Q: Which part of the target does this binder cover?

A: The target is a mobilization protein from Bacteroidaceae, possibly one domain of it. The binder, a three-helix miniprotein, covers a mostly helical surface: a broad greasy stretch rich in leucine and isoleucine, with charged and polar residues around it, plus a short loop and the chain's tail.

Q: These are the sequences I have.
Target: MTYSTDRNRRLKELTARFEASADRIRELQDAILENVGTMTPAELDRHLDALRAEQVRCDNIALELLSMTSSRKTEEYREKHRLRAETSRERIKY
Starting binder: MDALEILKKHAEKMDLYLKALVEAFRENSSNSPEEKKRAAREALKKIPPEDNRETFKELLEEVQKQ

Co-folded model of the target and the binder:
């Protein structure tokens, strides 16, 4: 019974990675909310960059979960999502 | 709604959430620290940011039906 055990191990691995990423997102959100009143624009930009990157990582873990269904639409979306995240950064301006 | 569409809608909501945070900061850049915090909290309430776990749970359920 190797295929069911392998799938379950993979699902547990993906779930653990997802939970760690979600925890980091909450930590970043909390840090922004706690400190936004005294942040410089550069400090906020760094926190927003980290939050954005972690959200992309979190979404990519979810896409790995979907790739277990081997859908061509999922693979096409995954490539577009990766490219969009890389080009969608916004900088705080004075 | 299929699993891919669930994820696409979630990603769109998260992008709107991040843009709302940037706009809240810009609109309040000269305001007091308390006003900045209030604006950031209000931006977070407009887009439900709690949903990473709920979305993953929905996707996991869909994958397990296969």
């Amino acid at each position: 019974m190797t295929y069911s055990t392998d799938r379950n191990r993979r699902l547990k691995e993906l779930t653990a990675r997802f939970e760690a990423s979600a925890d980091r997102i909450r930590e970043l959100q909390d840090a922004i909310l706690e400190n936004v009143g005294t942040m410089t624009p550069a400090e906020l930009d760094r926190h927003l960059d980290a939050l954005r990157a972690e959200q992309v990582r979190c979404d990519n873990i979810a896409l790995e979960l979907l790739s277990m269904t081997s859908s061509r639409k999922t693979e096409e979306y995954r490539e577009k999502h990766r490219l969009r995240a890389e080009t969608s950064r916004e900088r705080i301006k004075y | 709604m299929d699993a891919l569409e669930i994820l696409k809608k979630h990603a769109e909501k998260m992008d709107l959430y991040l843009k709302a945070l940037v706009e809240a900061f810009r609109e309040n850049s000269s305001n007091s620290p308390e006003e900045k915090k209030r604006a950031a909290r209000e931006a977070l309430k407009k887009i439900p940011p709690e949903d990473n776990r709920e979305t993953f749970k929905e996707l996991l359920e869909e994958v397990q039906k296969q």
How firm is what you tell me about them?

A: Every structure and every binding effect here is computed, not measured, and may be mistaken. Each design is compared with the baseline, the best one so far.

Q: Assume Lys36→Tyr and Pro49→Glu were introduced together. Is binding to the target predicted to drop?

A: Yes, it is predicted to drop, so the baseline stays. On binder helix 2, Lys36 only grazes target Val36 and Gly37, while Tyr36 reaches Pro41 and Leu44. In the next loop, Glu49 gains target Ile25 and Arg26. But binder Phe25, Leu18 and Leu7 each lose a greasy contact, which may outweigh those gains.

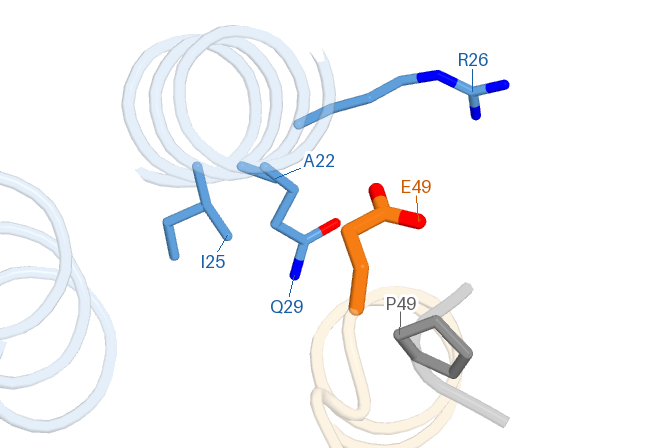
Close-up of Pro49→Glu, with the old side chain gray, the new one orange, and the target's Ala22, Ile25, Arg26 and Gln29 blue. In every panel, a dashed line is a polar contact in that particular model; the text counts only contacts that most of the models share.

Q: Please excuse the basic question, but what does the trio Lys36→Asn, Leu44→Val and Gln64→Leu do to affinity for the target?

A: It is predicted to reduce it, and the baseline stands. Leu44, on helix 2, sits against target Leu33. Val44 keeps that contact, adds Gln29 and Ile32, and its backbone hydrogen-bonds to Gln29. Asn36 and Leu64 touch the target only lightly, as did the residues they replace. The local contacts don't explain the loss, though helix 1 again gives up some packing.

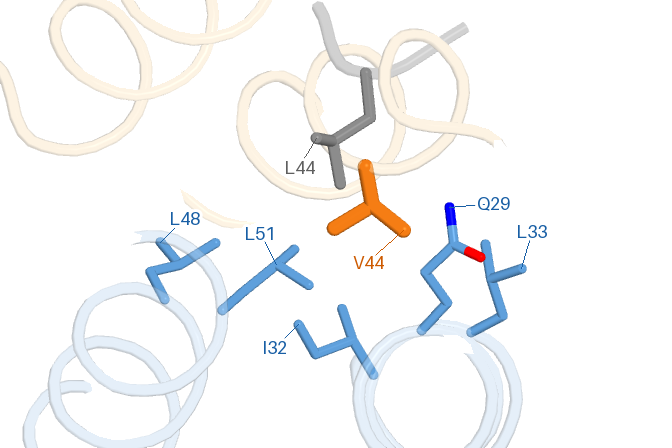
Close-up of Leu44→Val, the old binder laid onto the new pose, with target Gln29, Ile32, Leu33, Leu48 and Leu51.

Q: Can I order Leu18→Ile with Leu59→Met without worrying about losing binding?

A: Yes, binding is predicted to improve, and this design becomes the new baseline. On helix 1, residue 18 keeps target Arg52 but trades Leu51 for Leu48. On helix 3, residue 59 moves from target Leu66 to Ala62. Nearby, binder Met14 and Tyr17 now reach Leu51. Both mutations swap one greasy side chain for another, and the contacts don't show which one helps.

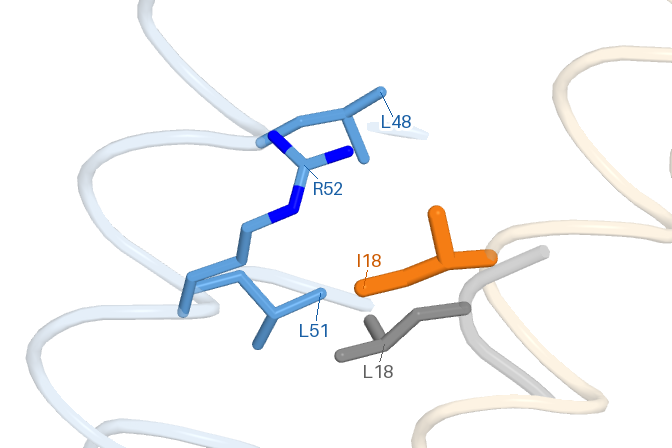
Close-up of Leu18→Ile beside target Leu48, Leu51 and Arg52.

Q: What verdict would you give Asp15→Ser, Pro33→Met and Leu44→Arg, taken together, for binding the target?

A: Unfavourable: predicted binding falls sharply, and the baseline is kept. The model can no longer place the binder reliably, so the new contacts can't be read. In the baseline, Asp15 lies near target Arg84, Pro33 rests on Gly37 and Thr38, and Leu44 covers Leu33. A charged arginine in place of that leucine may be part of the trouble, but the three aren't separated.

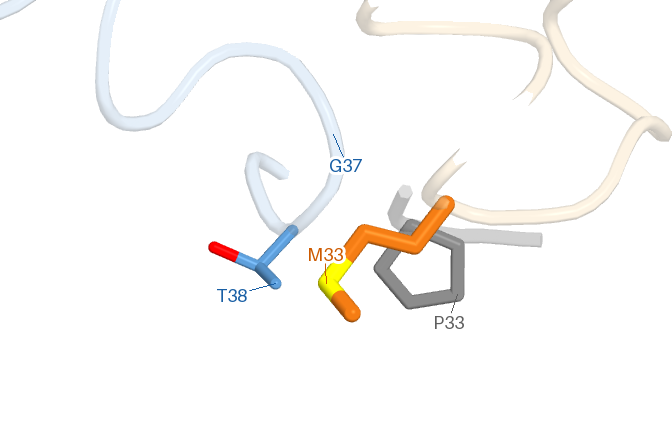
Close-up of Pro33→Met near target Gly37 and Thr38.

Q: What's the binding outcome of Ala11→Lys plus Ile18→Lys?

A: A predicted reduction, so neither is carried forward. Both sit on helix 1. Lys11 looks good on paper, with a salt bridge to target Asp59 and a hydrogen bond to His81. Lys18 still touches Leu48, but its positive charge now lies close to target Arg52. That repulsion probably costs more than Lys11 brings.

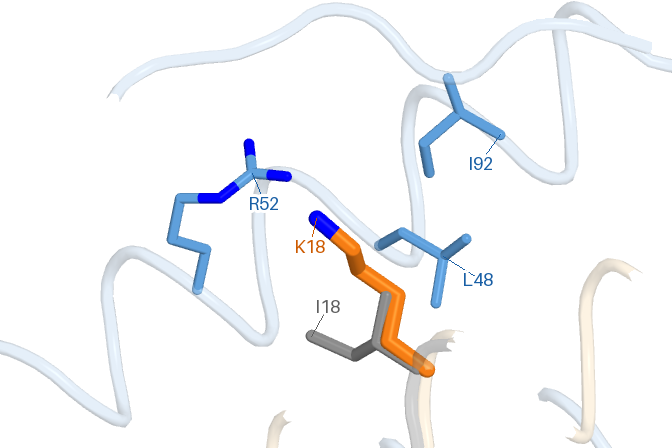
Close-up of Ile18→Lys with target Leu48, Arg52 and Ile92.

Q: Assume Lys8→Glu were introduced alone. Is binding to the target predicted to drop?

A: No, it is predicted to stay about level, and the baseline is unchanged. Lys8, on helix 1, lies against target Tyr77. Glu8 keeps that contact and adds a salt bridge to Lys80, while neighbouring Leu7 loses Asp59. The reversed charge finds a partner, yet that seems to buy little here.

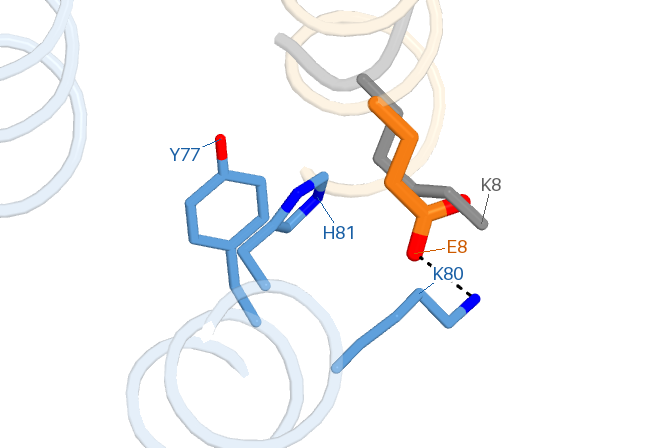
Close-up of Lys8→Glu with target Tyr77, Lys80 and His81.

Q: What do Asp2→Gly, Ser29→Glu and Met59→Gly do, as a set, to affinity for the target?

A: They are predicted to lower it, and the baseline remains. Asp2, near the binder's start, gives up its salt bridge with target Lys73. On helix 3, Met59 gives up its packing on Ala62, leaving Gly59 just brushing Leu65. Glu29, in a loop, merely grazes Pro41. Glycine has no side chain to make contacts with, which likely explains part of the loss.

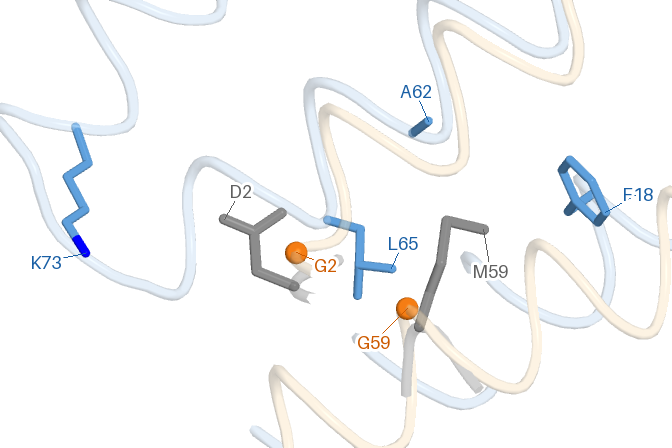
Close-up of Met59→Gly and Asp2→Gly with target Phe18, Ala62, Leu65 and Lys73.

Q: Can I order Leu7→Phe and Leu44→Met together without worrying about losing binding?

A: No, binding is predicted to drop, and the baseline holds. On helix 1, Phe7 keeps target Asp59 and Ala62 but loses Leu63. On helix 2, Met44 covers Leu33 just as Leu44 does. The larger ring at position 7 may fit less well, but the pair can't be split.

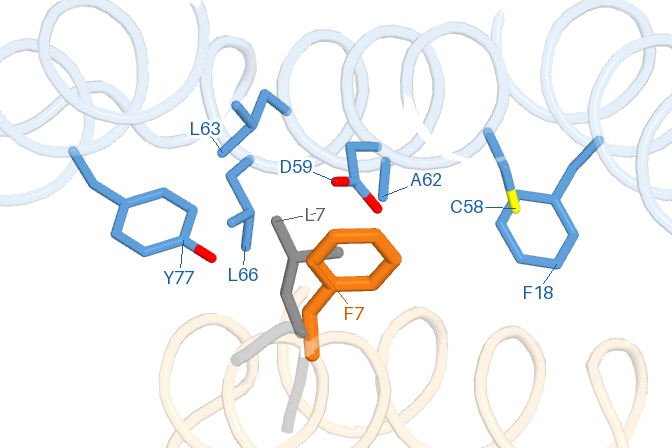
Close-up of Leu7→Phe with target Phe18, Cys58, Asp59, Ala62, Leu63, Leu66 and Tyr77.

Q: What verdict would you give Lys37→Val for binding the target?

A: Unfavourable, with a large predicted loss; the baseline stays. Lys37, on helix 2, makes a salt bridge with target Glu34. Val37 packs on Val36 instead and leaves that acid without its partner. As this is the only mutation, the loss belongs to it, and the missing charge pair is the likeliest reason.

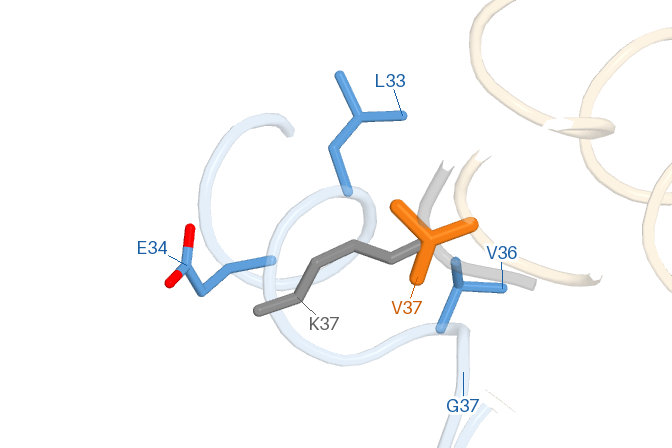
Close-up of Lys37→Val with target Leu33, Glu34, Val36 and Gly37.

Q: What's the binding outcome of Tyr17→His combined with Lys36→Ile?

A: A predicted reduction, and the baseline is retained. Tyr17, on helix 1, packs on target Gln29 and Leu51. His17 hydrogen-bonds to Gln29 but leaves Leu51. On helix 2, Ile36 keeps Gly37 and adds Val36. Histidine is smaller and more polar than tyrosine, so it probably covers this greasy spot less well.

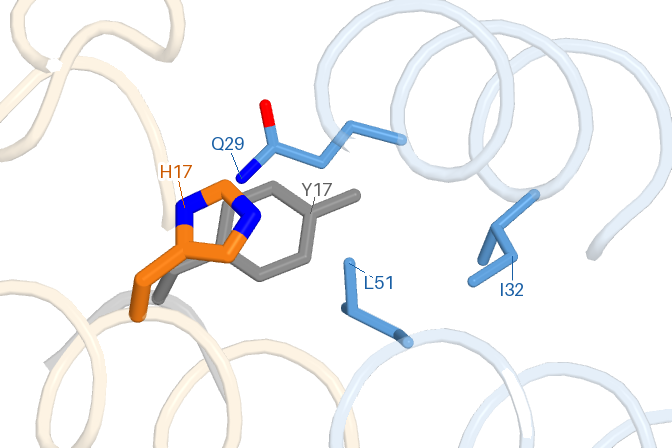
Close-up of Tyr17→His with target Gln29, Ile32 and Leu51.

Q: Assume Pro33→Gln and Lys37→Tyr were introduced. Is binding to the target predicted to drop?

A: Yes, and by a lot, so the baseline doesn't move. Both are on helix 2. Gln33 loses proline's contacts with target Gly37 and Thr38. Tyr37 packs on Val36 and Gly37 but, like valine there, can't keep the salt bridge with Glu34. That loss is probably a large part of the result, though Gln33 may add to it.

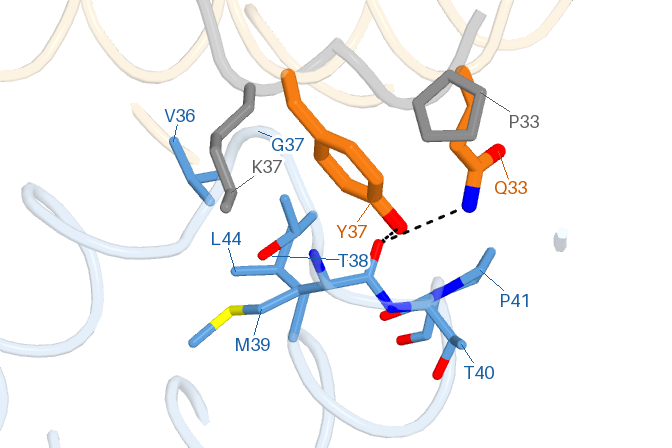
Close-up of Lys37→Tyr and Pro33→Gln, the old binder laid onto the new pose, with target Val36, Gly37, Thr38, Met39, Thr40, Pro41 and Leu44.

Q: Please excuse another basic one, but what does Arg41→Met with Leu44→Met do to affinity for the target?

A: It is predicted to reduce it, leaving the baseline in place. Both residues lie on helix 2 against target Leu33. Met44 keeps that contact, while Met41 hardly reaches it. Elsewhere binder Leu7 loses Asp59 and Ile18 gains Leu51. These shifts are small and don't fully explain the drop.

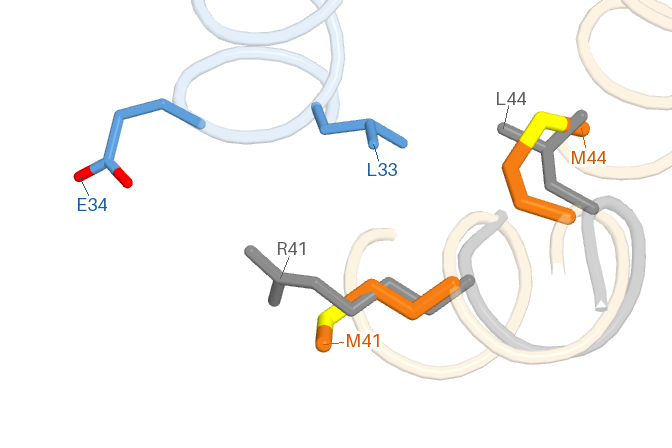
Close-up of Arg41→Met and Leu44→Met with target Leu33 and Glu34.

Q: Can I order Phe25→Tyr and Ser29→Asp without worrying about losing binding?

A: Yes, binding is predicted to hold about steady, though with no gain to carry forward. Phe25, late in helix 1, packs on target Val36, Met39, Pro41, Leu44 and Tyr94. Tyr25 keeps Val36, Pro41 and Leu44, loses Tyr94, and its side chain hydrogen-bonds to the backbone of Met39. That bond may offset the lost packing. Residue 29, in the loop, has no steady contact either way.

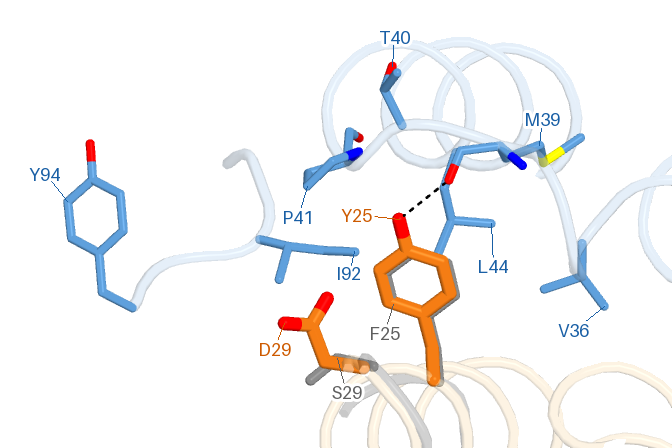
Close-up of Phe25→Tyr and Ser29→Asp with target Val36, Met39, Thr40, Pro41, Leu44, Ile92 and Tyr94.

Q: What verdict would you give Tyr17→Trp, Phe25→Met and Asn52→Phe, as a trio, for binding the target?

A: Favourable: binding is predicted to rise, and all three enter the new baseline. Trp17 keeps target Gln29 and Leu51 and adds Ile32 and Leu33. On helix 3, Phe52 keeps Phe18 and Ala22 and adds Ile25 and Cys58. Met25 actually touches less, losing Met39 and Pro41. The larger aromatic surfaces at 17 and 52 plausibly drive the gain, but the three aren't tested apart.

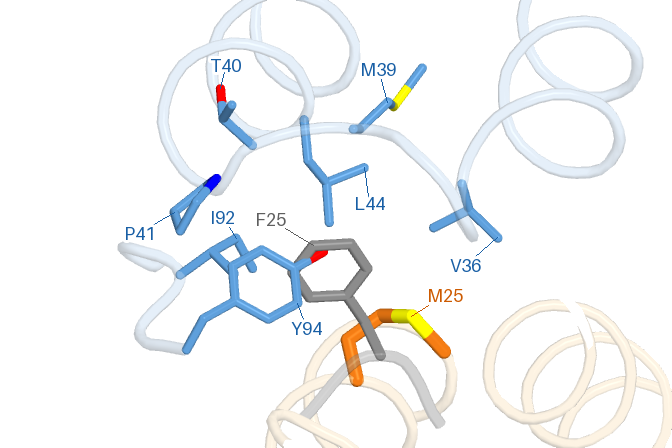
Close-up of Phe25→Met with target Val36, Met39, Thr40, Pro41, Leu44, Ile92 and Tyr94.

Q: What's the binding outcome of Phe56→Trp?

A: A predicted improvement, and it becomes the new baseline. Phe56, in the middle of helix 3, packs on target Thr15, Phe18 and Leu65. Trp56 keeps all three, adds Leu14, Ile61 and Ala62, and hydrogen-bonds to Thr15. This mutation stands alone, so the gain is its own. The bigger aromatic side chain likely covers more of the greasy surface.

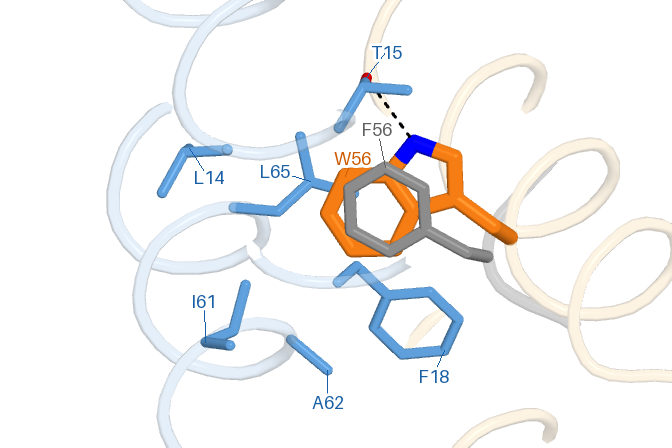
Close-up of Phe56→Trp with target Leu14, Thr15, Phe18, Ile61, Ala62 and Leu65.

Q: Assume Lys9→Glu, Met14→Arg and Met25→Tyr were introduced. Is binding to the target predicted to drop?

A: No, it is predicted to stay about level, and the baseline is kept. All three are on helix 1. Residue 9 has no steady contact before or after. Arg14 gives up target Leu51 but gains a salt bridge with Asp59. Tyr25 trades Tyr94 for Pro41 and a side-chain hydrogen bond to the backbone of Met39. Gains and losses seem to cancel.

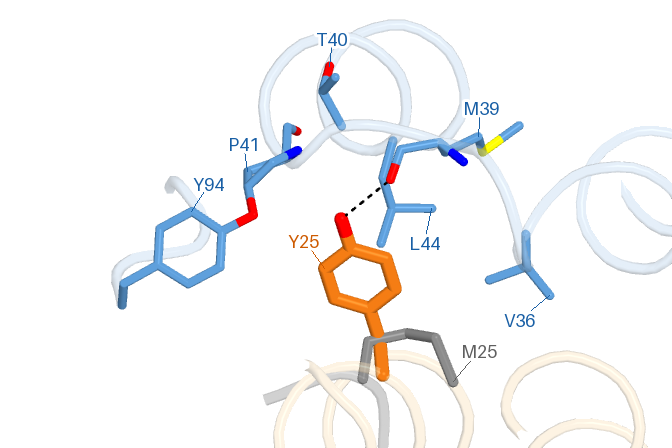
Close-up of Met25→Tyr with target Val36, Met39, Thr40, Pro41, Leu44 and Tyr94.

Q: What do Met25→Lys, Leu60→His and Val63→Ile together do to affinity for the target?

A: They are predicted to cut it heavily, so the baseline stays. Lys25 hydrogen-bonds to the backbone of target Val36 and Met39 but loses Tyr94. On helix 3, His60 swaps packing on Leu11 for a hydrogen bond to Thr15, and Ile63 loses Leu65. Putting polar groups at two greasy positions is a likely cause, with the shares unknown.

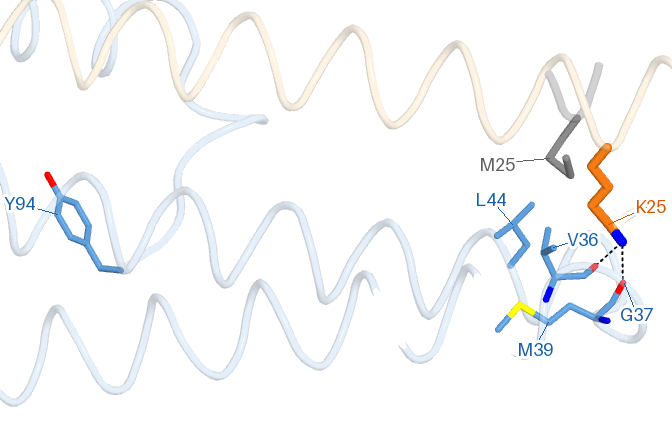
Close-up of Met25→Lys with target Val36, Gly37, Met39, Leu44 and Tyr94.

Q: Can I order Leu21→Glu and Arg41→Gln without worrying about losing binding?

A: No, binding is predicted to fall sharply, and the baseline stands. Leu21, on helix 1, lies lightly among target Ile32, Leu33, Val36, Leu44 and Leu48. Glu21 packs on Ile32 and Leu44, placing a negative charge among greasy residues, which is probably costly. Gln41, on helix 2, still only grazes Leu33. Binder Pro33 and Lys36 also lose their contacts with the target's loop.

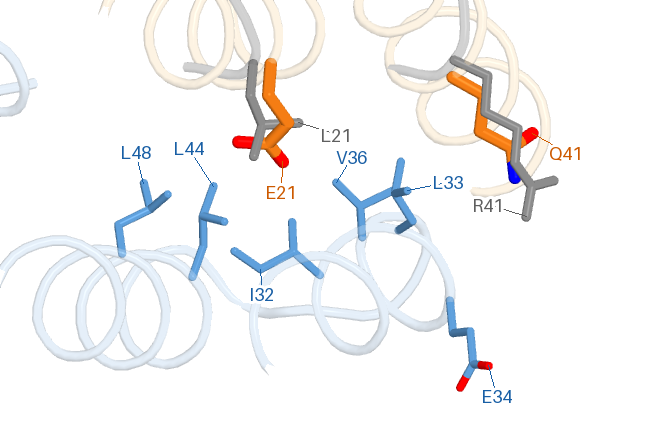
Close-up of Leu21→Glu and Arg41→Gln with target Ile32, Leu33, Glu34, Val36, Leu44 and Leu48.

Q: What verdict would you give Leu4→Glu with Lys8→Val for binding the target?

A: Neutral: predicted binding is about flat, and the baseline is unchanged. Both sit near the start of helix 1. Glu4 loses target Lys73, Thr74 and Tyr77 and barely meets Leu66, while Val8 loses Tyr77. So much lost contact with so little effect suggests that this end of the interface contributes little.

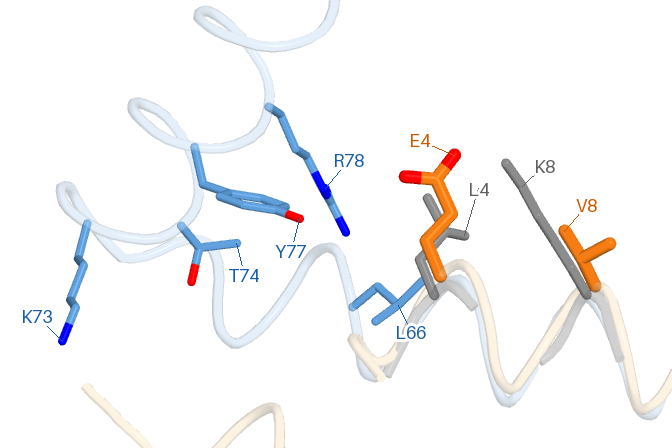
Close-up of Leu4→Glu and Lys8→Val with target Leu66, Lys73, Thr74, Tyr77 and Arg78.

Q: Which design is the best overall, then?

A: The one carrying Tyr17→Trp, Leu18→Ile, Phe25→Met, Asn52→Phe, Phe56→Trp and Leu59→Met. Its binding is predicted to be far better than the starting design's.
Best design: MDALEILKKHAEKMDLWIKALVEAMRENSSNSPEEKKRAAREALKKIPPEDFRETWKEMLEEVQKQ

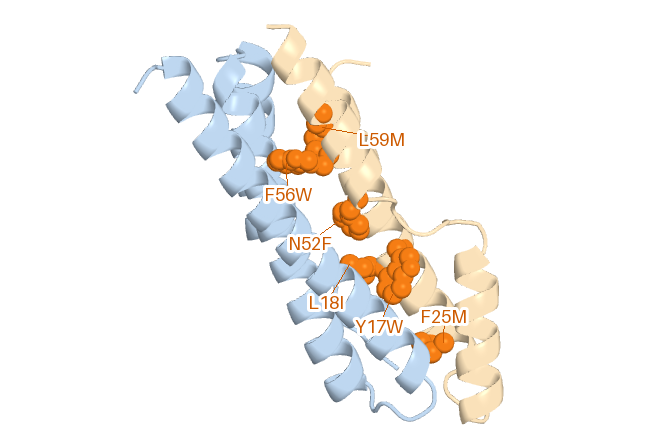
The whole final complex, target pale blue and binder pale orange, with the side chains that differ from the start as orange spheres.

Q: What does this target want from a binder?

A: The predictions favor large aromatic side chains over its greasy helical surface. Trp56 has the clearest support, since it was tested alone. Trp17 and Phe52 fit the same picture, but they arrived together with Met25. Position 18 suits a greasy residue such as isoleucine, and lysine beside target Arg52 looks unwise.

Q: And where does charge belong?

A: At position 37, where lysine pairs with target Glu34. Valine alone there costs a great deal, and tyrosine, alongside Pro33→Gln, does no better. Keep charge away from position 21, which faces leucines, isoleucine and valine, though glutamate was tried there only with Arg41→Gln. Leu44 is best left alone: valine, methionine and arginine all appear in weaker designs, always with other mutations.

Q: Where is there freedom?

A: Position 8 tolerates glutamate, and the pair Glu4 and Val8 is also neutral. Position 25 accepts phenylalanine, tyrosine or methionine with little sign of a preference, while lysine appears only in a much weaker set. The predictions favor spending changes on the greasy centre, keeping Lys37, and not counting on an added salt bridge or hydrogen bond to make up for lost packing.